# Design review: a minibinder against a trafficking protein particle complex subunit

The starting design was a 73-residue minibinder set against the helices and one strand edge of a trafficking protein particle complex subunit from Scenedesmaceae.

Target sequence: MSLIYSLYVVNKSGGLIYSRDFEPSAKLDLNDTLRLASIWHSLHAIASQLSPAPGCGGIELMQAESFDLHCLQAPTGTKFLLMVEPQCPQVTALLGRIYELYSDFVMKNPFYEVEQVIKCELFDEAVDLAVKRYPLMLLAAPQQALVLGPLAA

Starting binder sequence: GIETLRFRVIEIKLDEERGEGYTIIDVEDEDGEIVTKKLRIRKRILDENFSVDAAAEVLNGQEITLEYEVVDN

Computed backbone of the complex, before any changes:
């Protein structure tokens, strides 16, 4: 059982360019891809209409009864979304790690363009490992957490 | 800064006759009273990769807490 259910990466235009499931009971298919885009557009529309401030810059966290959805937005407009069990700690640190992996394995490819679908086995494997190690990071001794701390926190 | 919104999604629906979408929510006002609001889903969003049914399946009946970034223009 994984506390981290799935990762989605969405380009600046709203297109889904990466999807990976880590928990077998959390299922996504083509319909779930449209569901994610539809949920995000709905939530942003609600926030924009309810916010008294003139600018809604972007949603960072949506908490629901059965899952939380965390978002990290890169400077290029690419969004990294983790669907996780409710109240998972330090998910921002895991997103930061995944962004580092994206930068190292995907963006450093001179033939890759930012809007394109991500097809990179090294990224797949690195993400799987990072997600697999997430529970160990939470249970680790304080010294081990401190070694990873600047990026974790 | 980061702001927090909490609301309950009552219904997301499509008015097929007018081709318009609506989100009905309950939200707490400044006095702690629950207020029902009907929020329009713009036609342009409906024409893009958006499904009222898909959003409703996940969000209807849900109590949602959002944290979002507020930008100063």
């Amino acid at each position: 059982m994984s506390l981290i259910y799935s990762l989605y990466v969405v380009n600046k235009s709203g297109g889904l360019i990466y999807s990976r499931d880590f928990e077998p009971s959390a299922k996504l298919d083509l319909n779930d891809t449209l569901r994610l885009a539809s949920i995000w557009h709905s939530l942003h529309a609600i926030a924009s209409q309810l916010s008294p401030a003139p600018g809604c810059g972007g949603i960072e966290l949506m908490q629901a009864e059965s899952f939380d959805l965390h978002c990290l937005q890169a400077p290029t407009g690419t969004k990294f979304l983790l669907m996780v069990e409710p109240q998972c700690p330090q998910v921002t640190a895991l997103l930061g790690r995944i962004y580092e992996l994206y930068s190292d394995f995907v963006m450093k490819n001179p033939f890759y363009e930012v809007e394109q679908v991500i097809k990179c086995e090294l990224f797949d494997e690195a993400v799987d490992l990072a997600v697999k190690r997430y529970p160990l990071m939470l249970l680790a001794a304080p010294q081990q957490a401190l070694v990873l701390g600047p990026l974790a926190a | 800064g980061i702001e927090t919104l909490r609301f309950r999604v009552i219904e997301i629906k499509l008015d097929e006759e007018r081709g318009e979408g609506y989100t009905i929510i309950d939200v707490e006002d400044e006095d702690g009273e629950i207020v029902t609001k009907k929020l329009r889903i713009r036609k342009r969003i409906l024409d893009e990769n958006f499904s009222v049914d898909a959003a409703a399946e996940v969000l209807n009946g849900q109590e949602i807490t959002l944290e979002y970034e507020v930008v100063d223009n």

All structures and outcomes here were computed, and remain predictions that no experiment has checked.

The binder's fourth strand paired with the target's edge strand through backbone hydrogen bonds, while its first three strands covered target Ile46 and Leu50. A binder loop and helix lay along the target's helical surface from Leu34 to Leu43. Each step changed the parent sequence, meaning the best design up to that point, and all substitutions refer to the binder.

## The strand edge and flanking contacts

Step 1, L66Q, brought a large predicted loss of binding. Leu66, on the binder's fourth strand, had packed against target Leu43, Ile59 and Met62, and with glutamine the binder could not be placed with confidence. A polar amide was probably a poor fit among these hydrophobic side chains, which offered it few hydrogen-bond partners.

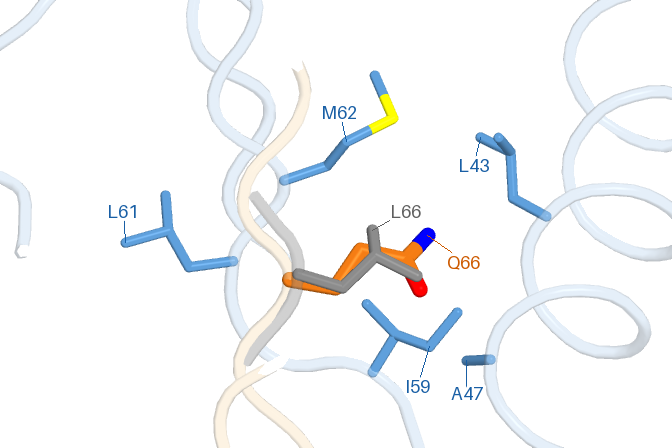
L66Q near target Leu43, Ile59 and Met62, with the old side chain gray, the new one orange and target residues blue. In every panel, a dashed line is a polar contact in that particular model; some don't hold up in repeat predictions, and the text doesn't count them.

In step 2, K37S+F50S reduced predicted binding. On the binder's third strand, position 37 traded target Leu50 for Gln49, while binder Val27 picked up Leu50. In the binder's loop, Phe50 had rested on target Ser38 and His41, whereas serine only grazed target Leu34. Losing the ring's broad surface was a plausible cause, although neither substitution was tested alone.

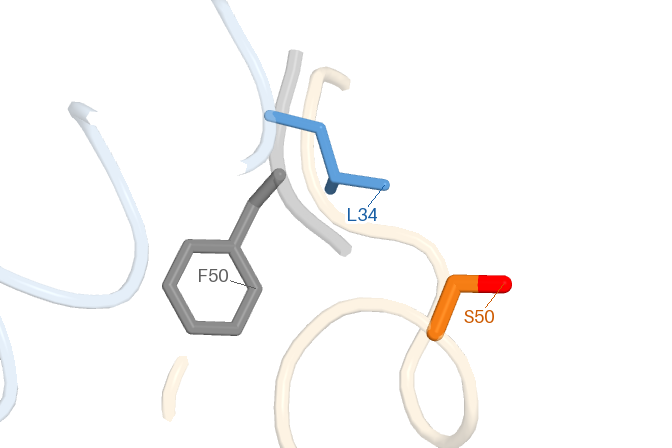
F50S beside target Leu34, with the old binder laid onto the new pose.

N73I, in step 3, left predicted binding essentially unchanged. The binder's terminal asparagine had brushed target Pro54 and Gly55, and isoleucine settled against the proline. An extra hydrophobic contact at the end of the chain seemed to count for little, and the starting design remained the parent sequence.

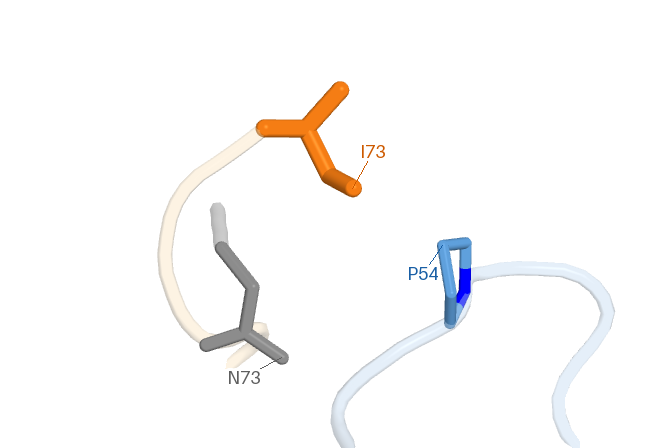
N73I beside target Pro54, with the old binder laid onto the new pose.

## The binder's helix and its neighbors

With L59E in step 4, the binder was predicted to bind much more weakly. Leu59, in the binder's helix, had contacted target Leu43, and the glutamate variant had no reliable docked position. The likely problem was the cost of stripping water from a carboxylate in hydrophobic surroundings.

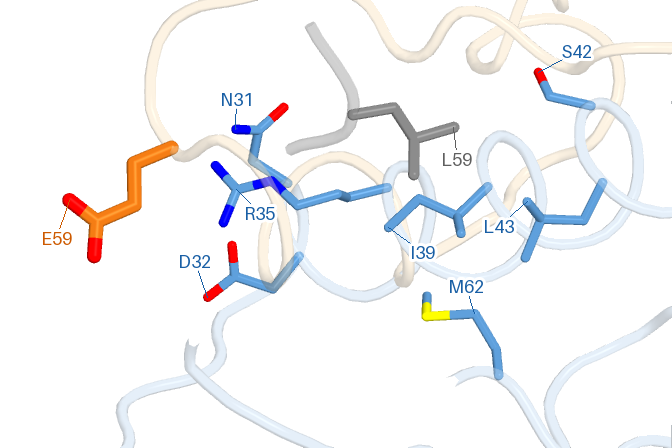
L59E near target Ile39, Leu43 and Met62, with the variant laid onto the earlier design's pose.

Step 5 combined L59I+Q62M, and predicted binding fell steeply. Binder Ile59 still reached target Leu43. On the fourth strand, binder Gln62 had hydrogen-bonded to the backbone of target Glu65, while methionine lay against target Met62, Gln63, Ala64 and Phe67. The binder shifted, its Thr65 pairing with target Glu60 and Leu61, and its first strand lost contacts with target Ile46, Ala47 and Glu60. This slip in strand register may have outweighed the new packing, but it could not be traced to either substitution.

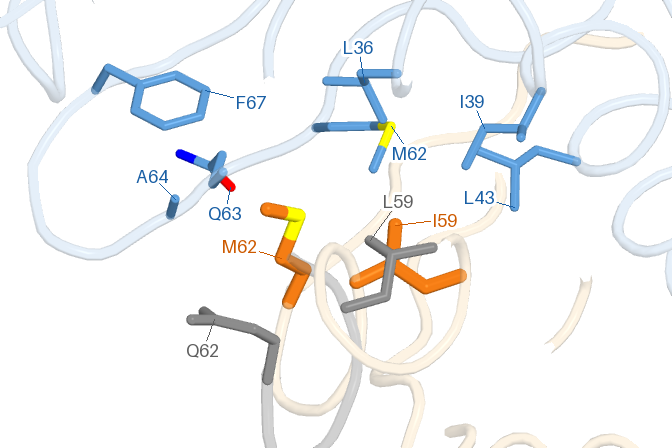
L59I+Q62M among target Ile39, Leu43, Met62, Gln63, Ala64 and Phe67.

V58I made no appreciable difference to predicted binding in step 6. At this position in the binder's helix, isoleucine touched target Ile39 and Phe67 just as valine had. The site apparently had room for one more carbon without rewarding it, so valine stayed.

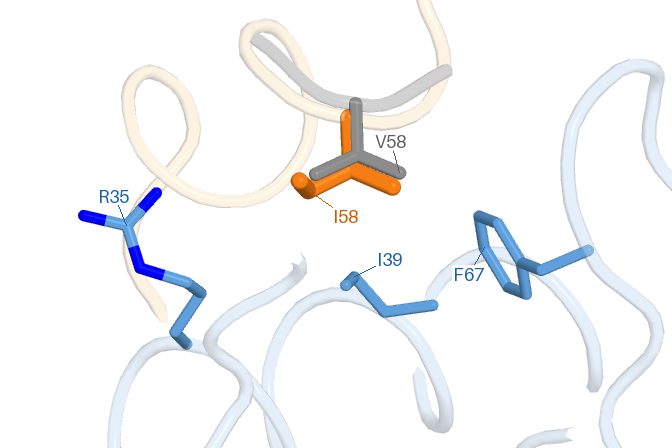
V58I with target Arg35, Ile39 and Phe67.

Step 7 tried V58R, at a large cost to predicted binding. Arginine kept both of valine's contacts and also reached target Leu28. All three partners were hydrophobic and target Arg35 was nearby, so the positive charge was probably unwelcome despite the longer reach.

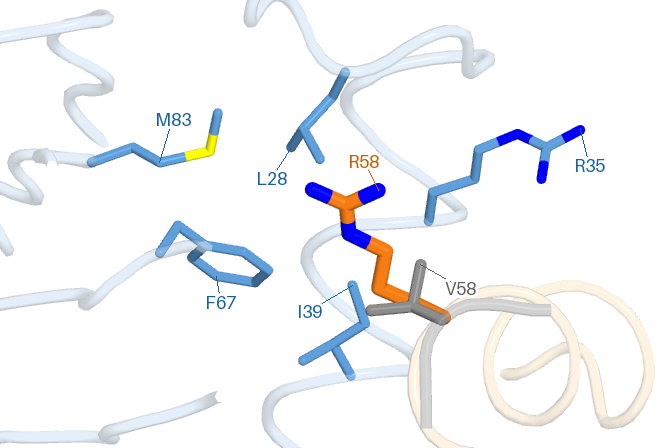
V58R with target Leu28, Arg35, Ile39 and Phe67.

V58M+L59W, in step 8, was also predicted to bind far more weakly. The original pair had covered target Ile39, Phe67 and Leu43, but the variant yielded no dependable complex. Both new residues were hydrophobic, which suggested a problem of size or shape in one or both.

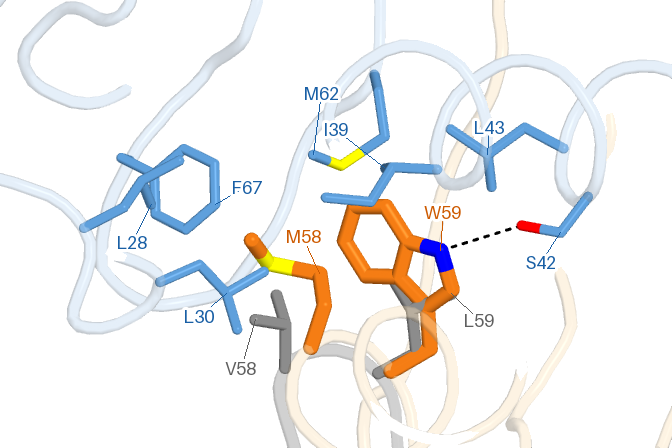
V58M+L59W near target Ile39, Leu43, Met62 and Phe67.

In step 9, I25K+E57I greatly reduced predicted binding. Ile25, on the binder's second strand, had packed against target Leu50, and Glu57, in its helix, had formed a salt bridge with target Arg35. The variant's placement was too uncertain to read contacts from. Putting a charge at a hydrophobic contact and removing one from an ion pair could each have contributed.

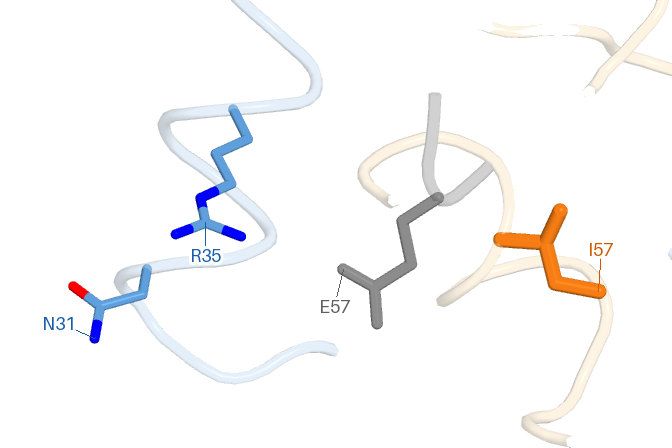
E57I near target Asn31 and Arg35.

The single substitution L59F gave a predicted loss in step 10. Phenylalanine kept target Leu43 and added Ile39, Ser42 and Met62, but binder Ala55 came away from target Ser38. The rigid ring may have nudged the helix out of place. Wider contact did not mean a better fit, and no variant altered at position 59 matched the leucine design.

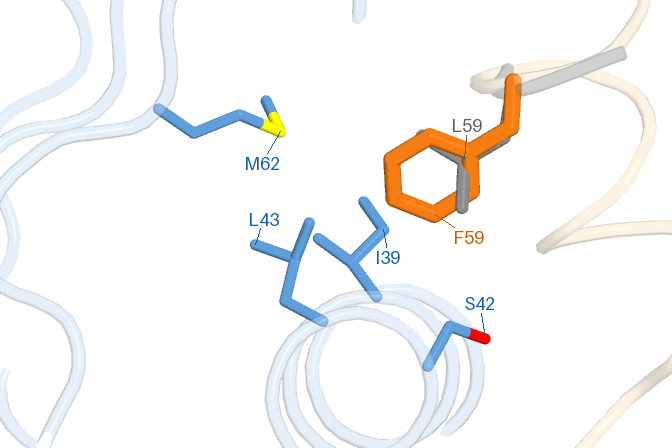
L59F among target Ile39, Ser42, Leu43 and Met62.

Step 11, I25K+E63V, lowered predicted binding. Binder Lys25 found no lasting replacement for the contact with target Leu50, and binder Thr23 and Val58 lost target Ile46 and Phe67, respectively. Position 63, on the fourth strand, only skimmed target Gln63, Ala64 and Glu65 before and after, making the lysine the likelier cause. The loss was milder than in step 9, hinting that E57I had added to the damage there.

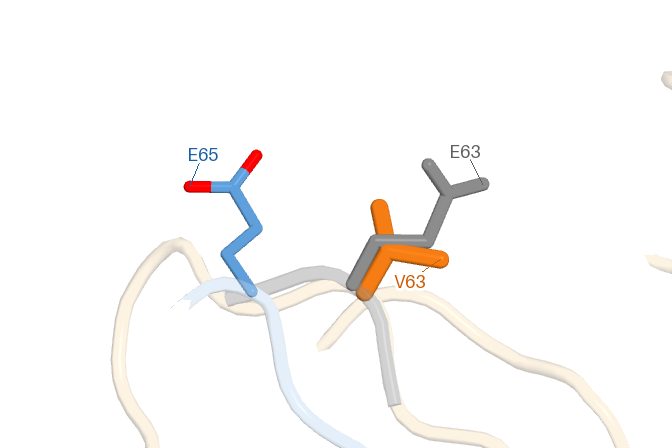
E63V beside target Glu65.

## The paired strand and the helical face

In step 12, E67R improved predicted binding. Like glutamate, arginine on the binder's fourth strand made backbone hydrogen bonds with target Glu60 and Leu61 and packed against the leucine. Binder Tyr68 gained target Ala47, while binder Ile2 and Leu66 lost target Glu60 and Ile59, respectively. Reversing the charge beside the acidic target Glu60 was the likely benefit, although a salt bridge appeared only in later models. This variant became the parent sequence.

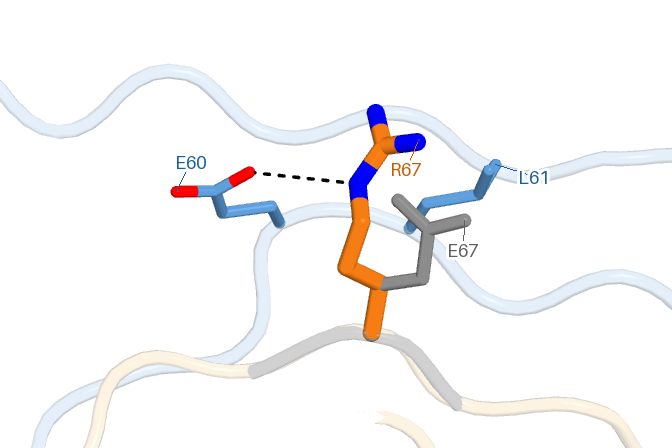
E67R with target Glu60 and Leu61.

A54I+E57L was predicted to bind more weakly in step 13. In the binder's helix, Ile54 extended alanine's contact with target Arg35 to Leu34 and Ser38, but Leu57 gave up the salt bridge to that arginine and held no stable contact. Binder Ile45 also left target His41, among other small changes. The missing ion pair would fit step 9 as well, though crowding at position 54 could not be excluded.

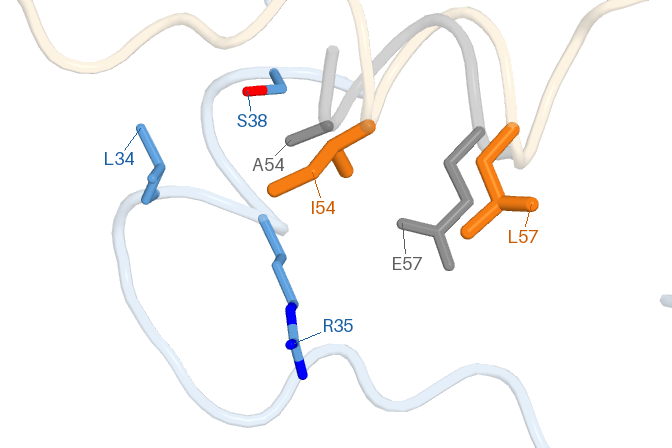
A54I+E57L with target Leu34, Arg35 and Ser38.

Predicted binding stayed about level with L5A+D72Y in step 14. Leu5, on the binder's first strand, had covered target Ala47 and Leu50, and alanine scarcely reached the leucine. Near the binder's end, Tyr72 lay on target Ala53, whereas aspartate had only brushed Pro54. The hydrogen bond from binder Tyr68 to target Ser51 also disappeared. These changes may have been minor or may have cancelled, and the pair was not carried forward.

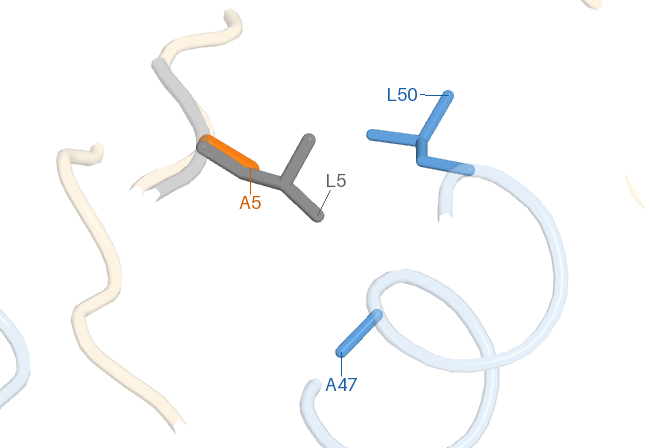
L5A with target Ala47 and Leu50.

Step 15, I2K+T65Y, produced a large predicted loss. Binder Ile2 had been only marginally in touch with target Glu60, and lysine made no consistent contact. Binder Thr65 had paired its backbone with target Gln63. Tyrosine paired instead with target Glu60 and Leu61, still packing against and hydrogen-bonding to Gln63. As the binder moved, its Leu5 lost target Ala47, and its Phe7 and Ile25 lost target Ile46. The slip resembled step 5 and again suggested that register mattered, though neither substitution was isolated.

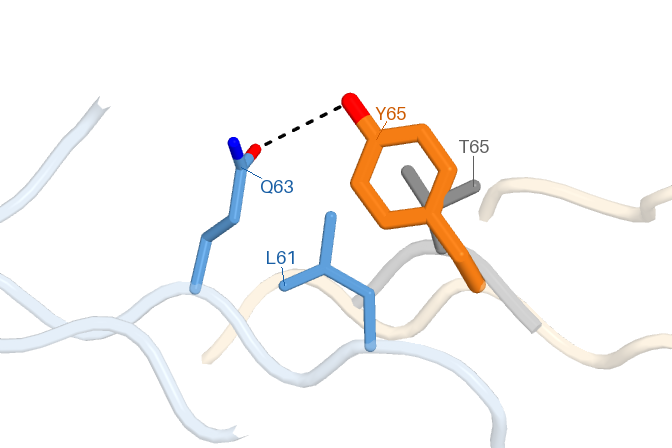
T65Y with target Leu61 and Gln63, with the old binder laid onto the new pose.

With F50Y+E63N in step 16, the binder was predicted to bind more tightly. Binder Tyr50 preserved the ring's packing on target Ser38 and His41 and added a hydrogen bond to target Ser42. Binder position 63 hydrogen-bonded to target Glu65 both before and after, but asparagine removed a negative charge beside that glutamate. Binder Leu66 regained target Ile59, while binder Leu59 lost target Leu43. The new hydroxyl, reduced repulsion or both could explain the gain, and both substitutions joined the parent sequence.

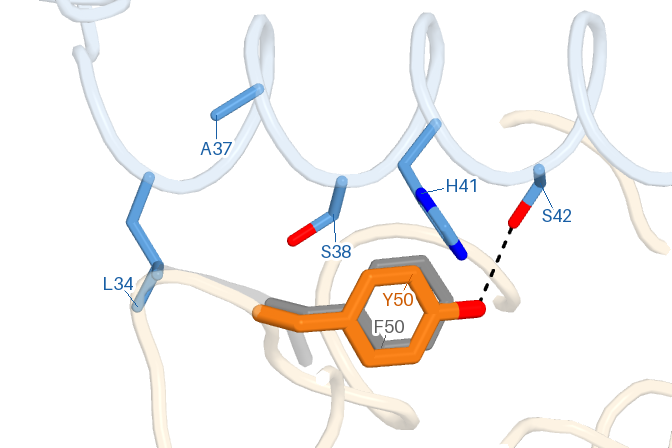
F50Y with target Ser38, His41 and Ser42.

## Around the edge strand and its loop

In step 17, A55G+R67K reduced predicted binding. Binder Ala55 had packed against target Ser38, whereas glycine only grazed target Ile39. Binder Lys67 retained the backbone pairing but lacked the salt bridge that arginine by then made with target Glu60. New contacts from the binder's third strand came with losses at target His41, Ile46 and Ala47. Glycine's tendency to loosen helices and lysine's shorter reach were both plausible causes, and the parent sequence stood.

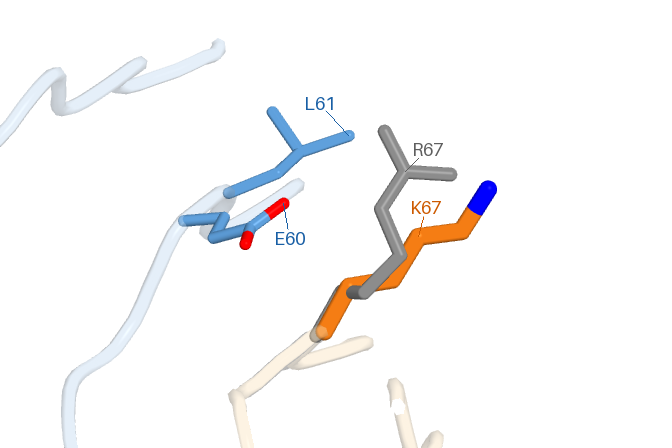
R67K with target Glu60 and Leu61.

Step 18, G21A+V71L, gave a predicted gain. Position 21, on the binder's second strand, stayed clear of the target, so any effect of alanine was presumably on the fold. In the binder's tail, Val71 had made a backbone hydrogen bond with target Gly55, while leucine packed against target Gly55 and Gly57. Binder Phe7 and Leu39 gained target Leu50 as binder Lys37 left it, and binder Arg40 gained a backbone hydrogen bond to target Gln49. Leucine may have suited the exposed backbone of the glycines, but its share of the gain was unknown. Both substitutions were kept.

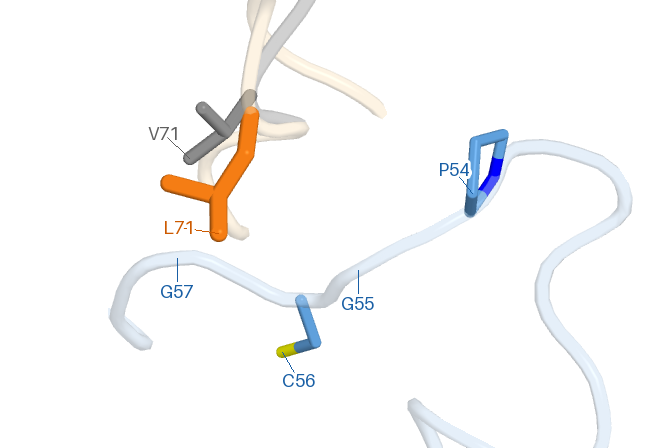
V71L with target Pro54, Gly55, Cys56 and Gly57.

## What the target wants from a binder

The best design carried G21A+F50Y+E63N+E67R+V71L. It had a confidently modelled interface and was predicted to bind much more tightly than the starting design.

Final binder sequence: GIETLRFRVIEIKLDEERGEAYTIIDVEDEDGEIVTKKLRIRKRILDENYSVDAAAEVLNGQNITLRYEVLDN

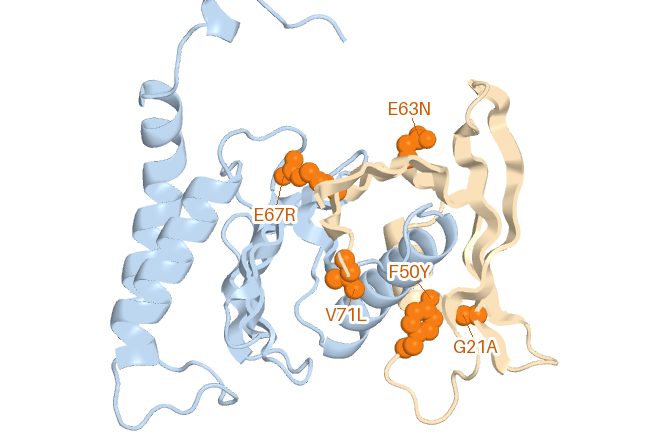
The whole final complex, with the target pale blue, the binder pale orange and side chains that differ from the start as orange spheres.

The predictions favored a hydrophobic center of well-matched size: leucine at binder positions 59 and 66, facing target Leu43 and its neighbors, and valine or isoleucine at 58, against target Ile39 and Phe67. Glutamate or phenylalanine at 59, arginine at 58 and glutamine at 66 each reduced predicted binding. Paired substitutions also supported keeping binder Ile25 within the hydrophobic cover over target Ile46 and Leu50.

Around that center, the predictions favored complementary charges, most clearly arginine at binder 67 beside target Glu60. The evidence was less direct for binder Glu57 opposite target Arg35, Asn63 beside target Glu65, Tyr50 reaching target Ser42, Ala55 against target Ser38 and Leu71 over the target's glycines.

Finally, they favored the original strand register, with binder Thr65 opposite target Gln63 and binder Gln62 holding the backbone of target Glu65. Variants that displaced this pairing, or brought charge or excess bulk into the hydrophobic center, were predicted to bind more weakly even when they made new contacts.